The target is a DUF11 domain-containing protein from Cyanobacteriota. Its site combines a sheet of strands, the neighbouring loops and a helical stretch near the N-terminus, and the binder is a 69-residue miniprotein. All structures and binding effects described here are computed, not measured.

Target sequence: MKRWSISLGAVALIAATLPFLNGTPVMASLQQAGAAIAERLQRPEVKLNLAVEKQTVMVNEQGQKQVKWNALQGKALVEPGNVLRYSLTGKNAGDLPAQGIELTQPIPKGTKFVLNSATTNSAGQITYSIDNGKTFVEAPTVTVTLADGKTVERPAPAEAYTHVRWNLAKDLNPQAALMAAYQVEVR

Starting binder: MKKYRIIYKPGSARLPPEDVEGLDQPPVYIKYFGPSQLVDADDFTPEELKELEEEDVEEVEEVEEEEEE

Predicted complex (target, then binder):
């Protein structure tokens, strides 16, 4: 396991400019002060929850197709051809806005992405990777060689999708919530 | 009086993989930032500020405030 690869800007080590206070009365007090400072600082805190549903398609007595989504819980079985909907909900339980929210979901092994199924209830951009997360674009393409030897760009097939990403355009204020969803087909 | 701006590190979250049997569900990754937060240096010791840098803080930036009067 790698330790967190949070890209530390490491740019400005400003600690050298921090004031130093003398006269710490008790070591136990210093430890308590550290915990108290963490409690005093405001921060964003987005809590995520995942829900998974399995699609059932039925035909009513009028011959109309009805799509039903049934929640899956730990004992649910899935079979090739089943369509699953993953719903991500997030709530900012913190005291400050969460800015620049980016959600990235690798497509689960053993499934394929359902094209055009990614949604969100917030303004933002949805992009996809077909190269295992190295690049993300809105409309991935692949190069196809035609019978005459010429090449053209075609929309990438569903099986090529490796990741879905949501970049939200607005801050998520305290107590506000977001929703993102996507679908996969079990292989 | 000095004020410091605390810049929080982006986070990530792992969702439970046990919700669907038979599928290897990878985690969802989330990144976000908080706005810079000015901290009155008189409220914290250098040790407290250093502890913040080891947890959620990406950067602590000293902000000079021009006092008036």
């Amino acid at each position: 396991m790698k330790r967190w690869s949070i890209s530390l800007g490491a740019v400005a080590l400003i600690a050298a400019t921090l004031p130093f206070l003398n006269g710490t009365p008790v070591m136990a007090s210093l430890q308590q002060a550290g915990a108290a400072i963490a409690e005093r600082l405001q921060r964003p805190e987005v809590k995520l929850n995942l829900a998974v549903e399995k699609q059932t398609v039925m035909v009513n007595e009028q011959g109309q197709k009805q799509v039903k989504w049934n929640a899956l819980q730990g004992k649910a079985l899935v079979e090739p051809g089943n369509v699953l909907r993953y719903s991500l909900t997030g709530k900012n339980a913190g005291d400050l806005p969460a800015q620049g929210i980016e959600l990235t979901q690798p497509i689960p092994k053993g499934t394929k992405f359902v094209l055009n199924s990614a949604t969100t209830n917030s303004a933002g951009q949805i992009t996809y990777s077909i190269d295992n997360g190295k690049t993300f674009v809105e409309a991935p393409t692949v190069t196809v060689t035609l019978a005459d030897g010429k090449t053209v760009e075609r929309p990438a097939p569903a099986e090529a999708y490796t990741h879905v990403r949501w970049n939200l355009a607005k801050d998520l204020n305290p107590q506000a919530a977001l929703m993102a969803a996507y679908q996969v087909e079990v292989r | 009086m000095k004020k410091y701006r605390i810049i929080y590190k982006p986070g990530s979250a792992r969702l439970p993989p046990e919700d669907v049997e038979g599928l290897d569900q990878p985690p969802v990754y989330i990144k976000y930032f908080g706005p810079s937060q000015l901290v009155d240096a008189d409220d914290f010791t250098p040790e407290e500020l250093k502890e913040l840098e080891e947890e959620d803080v990406e950067e602590v930036e000293e902000v000079e405030e021009e006092e008036e009067e």

Each variant makes replacements in the incumbent, the best design so far, which is initially the starting binder. Residues belong to the binder unless identified as the target's.

Are E48->D and E62->Q likely to hurt the interaction with the target?

Result: No, predicted binding stays about the same, and the incumbent remains. In the binder's helix, E48 lies against target A33 and I37, while the shorter D48 keeps only I37. Strand position 62 has no lasting contact in either form. The contact with target A33 seems dispensable.

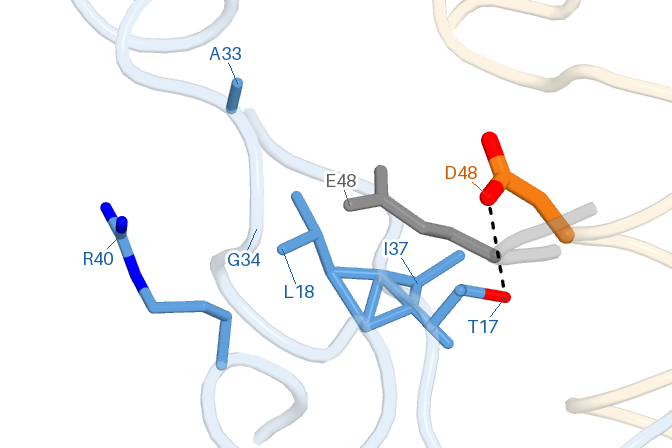
E48->D near target A33 and I37, with the old side chain gray, the new one orange and target residues blue. The close-ups each come from a single predicted structure, whose polar contacts are dashed; a bond that most other predictions lack is treated as absent in the text.

How should the variant with G11->R and E48->D rank against the incumbent?

Result: Above it in predicted binding, so both replacements are kept. Strand residue G11 has no stable contact, and R11 only grazes target E45 and V46. The binder shifts, taking D48 to target L30 and bringing A13 against target L48. Since E48->D brings no gain in the previous variant, R11 is the likelier contributor, though its faint contacts explain little.

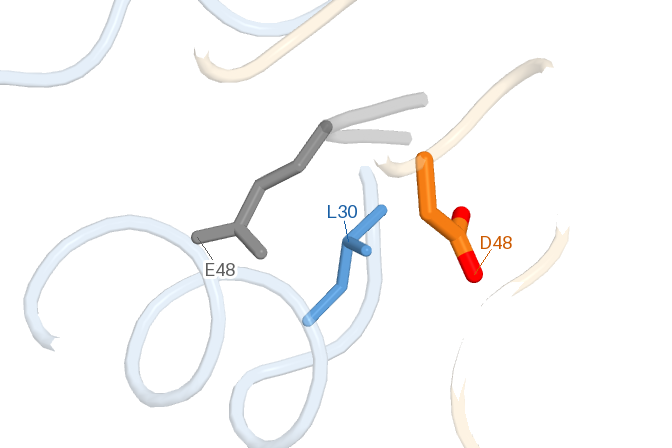
E48->D beside target L30, with the old binder overlaid on the new pose.

Can I order D19->L with E54->S without worrying about losing binding?

Result: Yes, binding is predicted to improve, and this becomes the incumbent. Loop residue D19 only brushes target G74 and A76. L19 settles against target V52 and Q73 and forms a backbone hydrogen bond with target A76. Leucine plausibly suits the nonpolar valine better than a carboxylate does. Position 54 makes no lasting contact either way, although its effect is not tested separately.

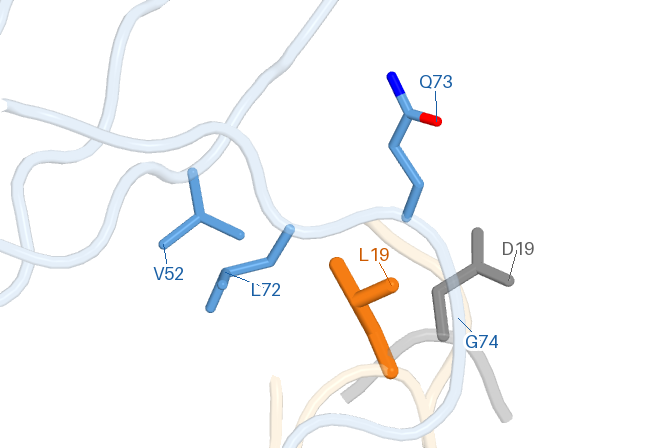
D19->L among target V52, L72, Q73 and G74.

With R14->M, E21->Q and K31->Q, is binding tightened or loosened?

Result: Loosened, by the prediction, so the incumbent stays. M14 loses the arginine's light touch on target L50, while Q21 preserves the loop's contacts with target K75, A76 and L77. Q31 keeps its backbone bond to target E102 but no longer rests against that residue. Removing charges near the oppositely charged target K75 and E102 may contribute.

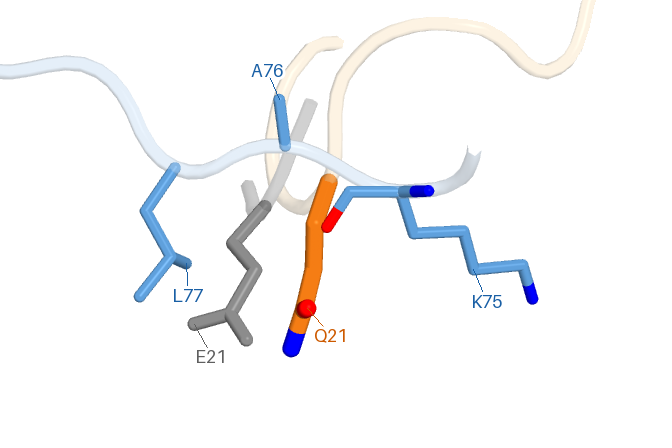
E21->Q beside target K75, A76 and L77.

Could you tell me whether L19->D and Y32->W are likely to hurt the interaction?

Result: Yes, predicted binding falls sharply, and neither is kept. D19 gives up leucine's packing and its backbone bond to target A76. In another loop, W32 touches the same target residues as tyrosine, including V46, A98 and I101, but loses the hydrogen bond to the V46 backbone. Tryptophan offers a ring without tyrosine's hydroxyl. Either loss could matter.

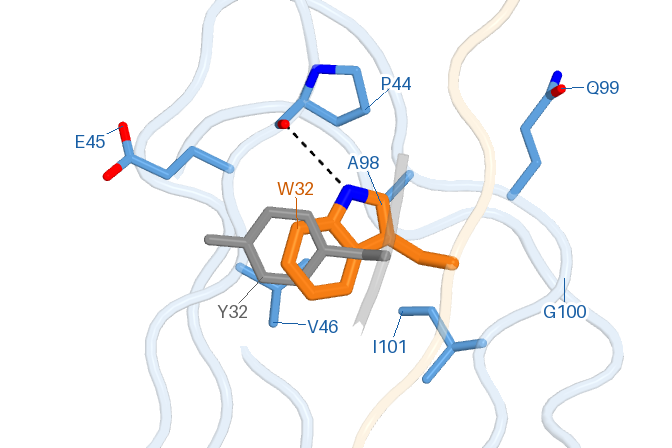
Y32->W among target P44, V46, A98 and I101.

Where should V28->I, Y29->I and A41->E rank against the incumbent?

Result: Above it in modelled binding, and all three carry forward. Both 28 and 29 lie in the binder strand that pairs with the target's sheet. I28 retains target L50 and Q105 and trades target L88 for L103. I29 loses tyrosine's contact with target P106 but keeps the backbone bond to target T104. Isoleucine favors strands and may fit this leucine-rich surface better. Position 41 has no steady contact, and the credit cannot be divided.

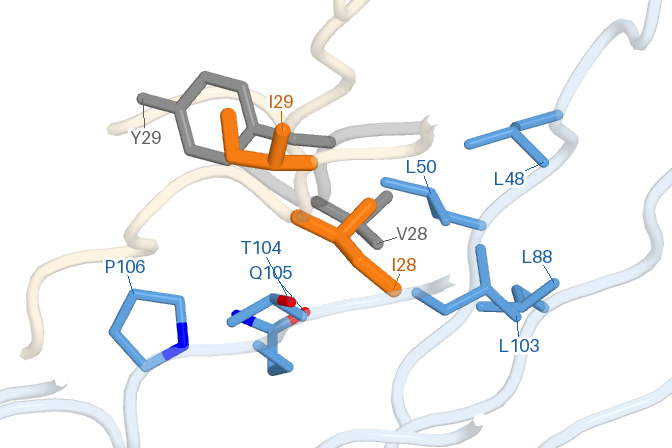
V28->I and Y29->I near target L50, L88, L103, T104 and P106.

Can I order Q25->P with G34->A and expect to keep binding?

Result: No, a large drop is predicted, and the incumbent stands. Q25 hydrogen-bonds to target Y86, whereas proline merely packs against target Y86 and P108. A34 presses on target P44, which glycine only skims. Both replacements restrict loop backbones, which may add to the cost of the missing bond.

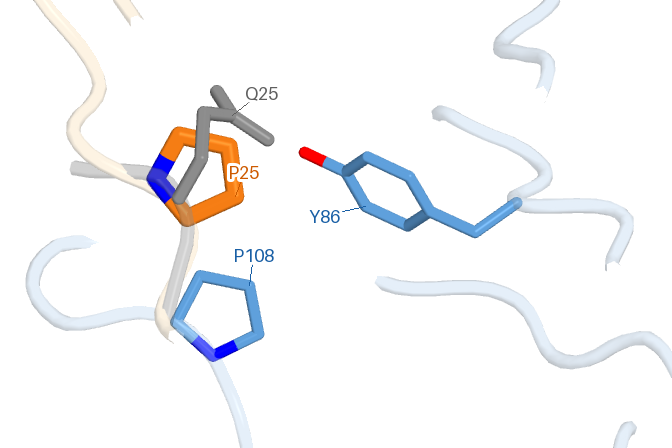
Q25->P beside target Y86 and P108.

Do K31->R and Q37->A tighten or loosen binding?

Result: Seemingly neither, in the model, so nothing carries forward. R31 retains both the positive charge and the backbone bond to target E102. Strand position 37 has no persistent contact before or after, consistent with the level outcome.

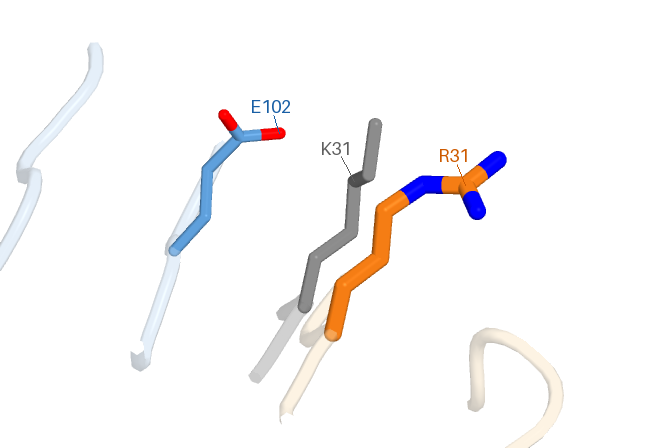
K31->R beside target E102.

Are L19->D and Y32->W likely to hurt now that the incumbent carries I28, I29 and E41?

Result: Yes, the predicted loss is again large, and the pair is dropped. D19 forfeits packing on target V52 and Q73 and backbone bonds to target K75 and A76. W32 again lacks the bond to target V46. The revised strand evidently does not compensate.

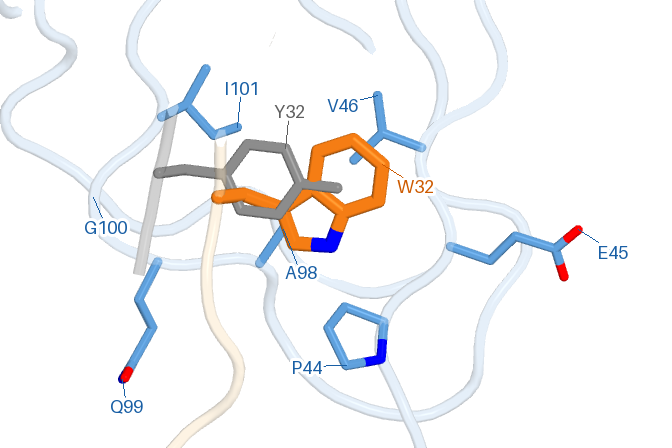
Y32->W near target P44, E45, V46 and I101.

How should L15->I, K31->H and P35->N rank against the incumbent?

Result: Far below it in predicted binding, so it stays. Loop residue L15 covers target L50, A51, V52 and Y86, but isoleucine, branching nearer the backbone, misses V52. H31 keeps the backbone bond to target E102. N35 exchanges proline's packing on target L96 and P97 for hydrogen bonding to target Q99. The new bonds apparently fail to offset the lost nonpolar contact.

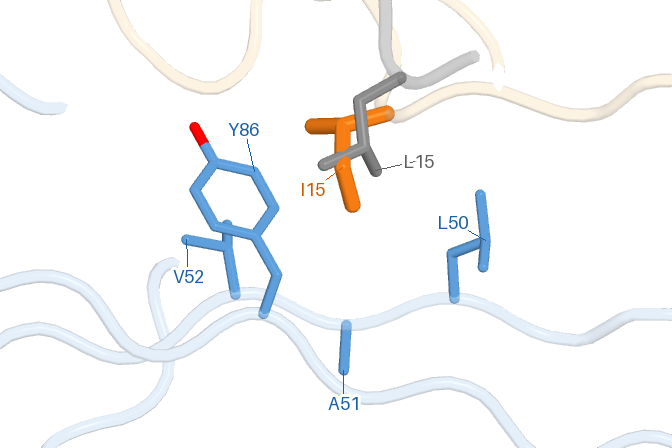
L15->I against target L50, A51, V52 and Y86.

Can I order E21->L with K31->R without sacrificing binding?

Result: Yes, binding is expected to hold about steady, though the incumbent is not displaced. L21 leaves target K75 and L77 for L72 and A76, and its backbone bond moves from target A76 to V78. R31 still pairs with target E102. The loop appears to find a comparable arrangement, so a charge at 21 is not essential.

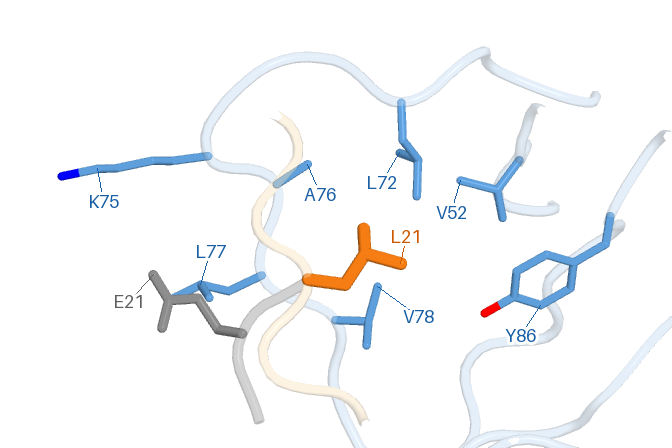
E21->L near target L72, K75, A76, L77 and V78.

With E18->P, E21->D and E41->D, is binding tightened or loosened?

Result: Greatly loosened, as modelled, and all three are discarded. P18 packs against target L50 and V52 but loses the backbone bond to target K75. Proline has no amide hydrogen to donate and stiffens the loop, making it a reasonable suspect. D21 preserves glutamate's contacts, and position 41 still has no stable partner.

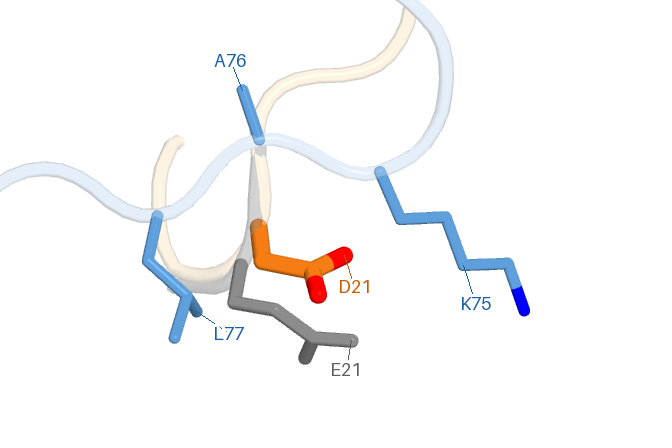
E21->D beside target K75, A76 and L77.

Would L23->I, E53->L and D56->I be likely to hurt the interaction?

Result: No, they are predicted to help, giving a new incumbent. Loop residue I23 keeps leucine's contacts with target G110 and T111. Helix position 53 moves from target L41 to I37 and A38. Just beyond it, I56 gives up a salt bridge to target R43 and packs against target A38 and R43. Nonpolar side chains probably suit this target helix better than acids do. D24 also gains a hydrogen bond to the backbone of target K109, so the benefit may be spread out.

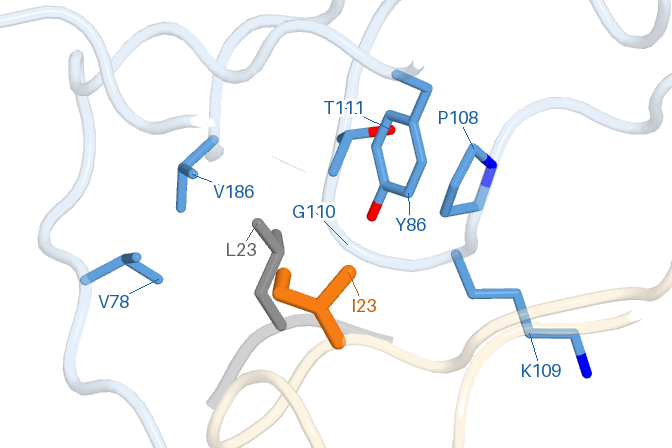
L23->I near target V78, G110 and T111.

Where should F33->Y with G34->A rank against the incumbent?

Result: Below it in predicted binding, so neither is adopted. Y33 keeps phenylalanine's backbone bond to target Q99 and its packing on target Q99 and G100. A34 again meets target P44, while D24 loses its bond to target K109. Both variants containing A34 fare worse, hinting that this loop needs glycine's small size or flexibility.

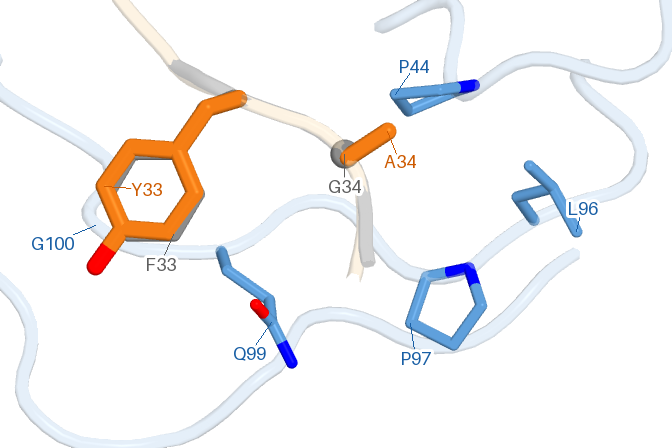
F33->Y and G34->A near target P44, Q99 and G100.

Can I safely order L15->M, E18->R and I56->V without losing binding?

Result: No, computed binding drops steeply, and the incumbent holds. M15 touches target N49 and L50 but leaves A51, V52 and Y86. E18 now forms a salt bridge with target K75, which the like-charged R18 cannot replace. The smaller V56 keeps target R43 but loses A38. Each replacement gives something up, so none can be singled out.

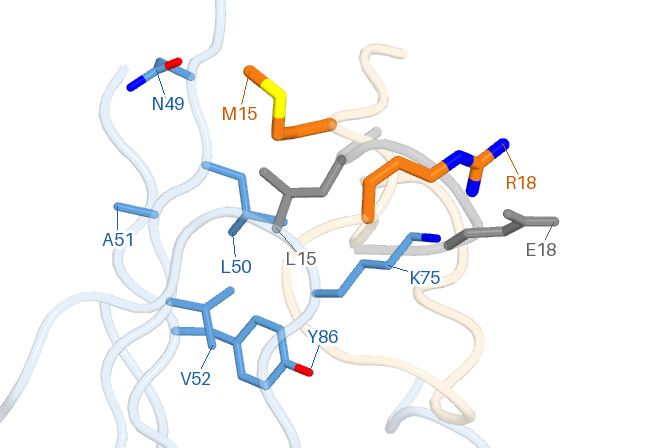
L15->M and E18->R near target L50, V52, K75 and Y86.

Do L19->N, P27->M and L53->F tighten or loosen binding?

Result: They loosen it, by the prediction, and are not kept. N19 retains the backbone bond to target A76 but, like aspartate, misses target V52. Position 27 only grazes the target in either form. F53 adds contacts with target V11 and L41, yet the variant still ranks lower, perhaps because position 19 needs its nonpolar packing.

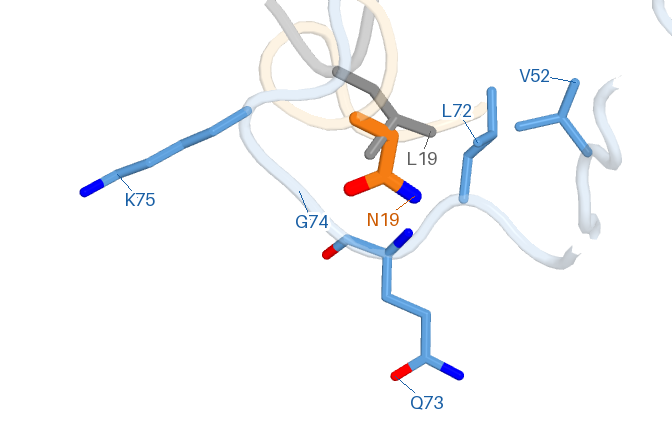
L19->N near target V52, Q73 and G74.

The best design overall is the incumbent established by L23->I, E53->L and D56->I. It also carries G11->R, E48->D, D19->L, E54->S, V28->I, Y29->I and A41->E. Its predicted binding is far better than the starting binder's, and its interface is modelled with confidence.

Final binder: MKKYRIIYKPRSARLPPELVEGIDQPPIIIKYFGPSQLVDEDDFTPEDLKELLSEIVEEVEEVEEEEEE

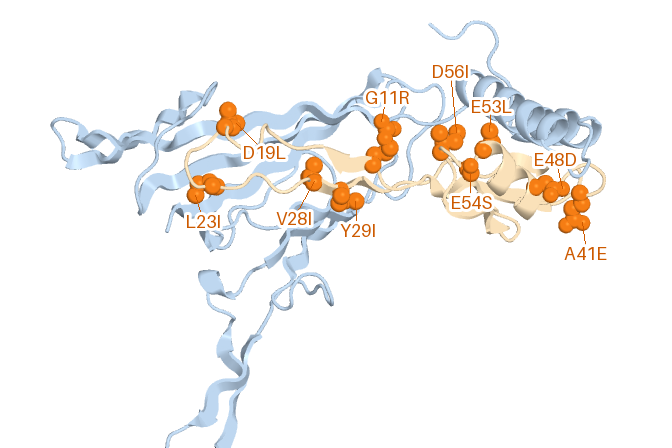
The final complex, with the target pale blue, the binder pale orange and side chains that differ from the start as orange spheres.

The predictions favor a binder strand whose backbone at 29 and 31 pairs with target T104 and E102, with isoleucines at 28 and 30 against the target's nonpolar sheet. They favor leucines at 15 and 19 around target V52, and aliphatic residues at 53 and 56 by the helix bearing target I37 and A38. The preferred polar contacts are E18 with target K75, Q25 with target Y86, and Y32 with the backbone of target V46, with G34 and P35 retained in the loop that follows. Arginine at 31 and leucine at 21 appear tolerated.

Because replacements are tested in groups, the cautions are inferences. The predictions argue against small polar residues at 19, isoleucine or methionine at 15, proline at 18 or 25, arginine at 18, tryptophan at 32 and alanine at 34.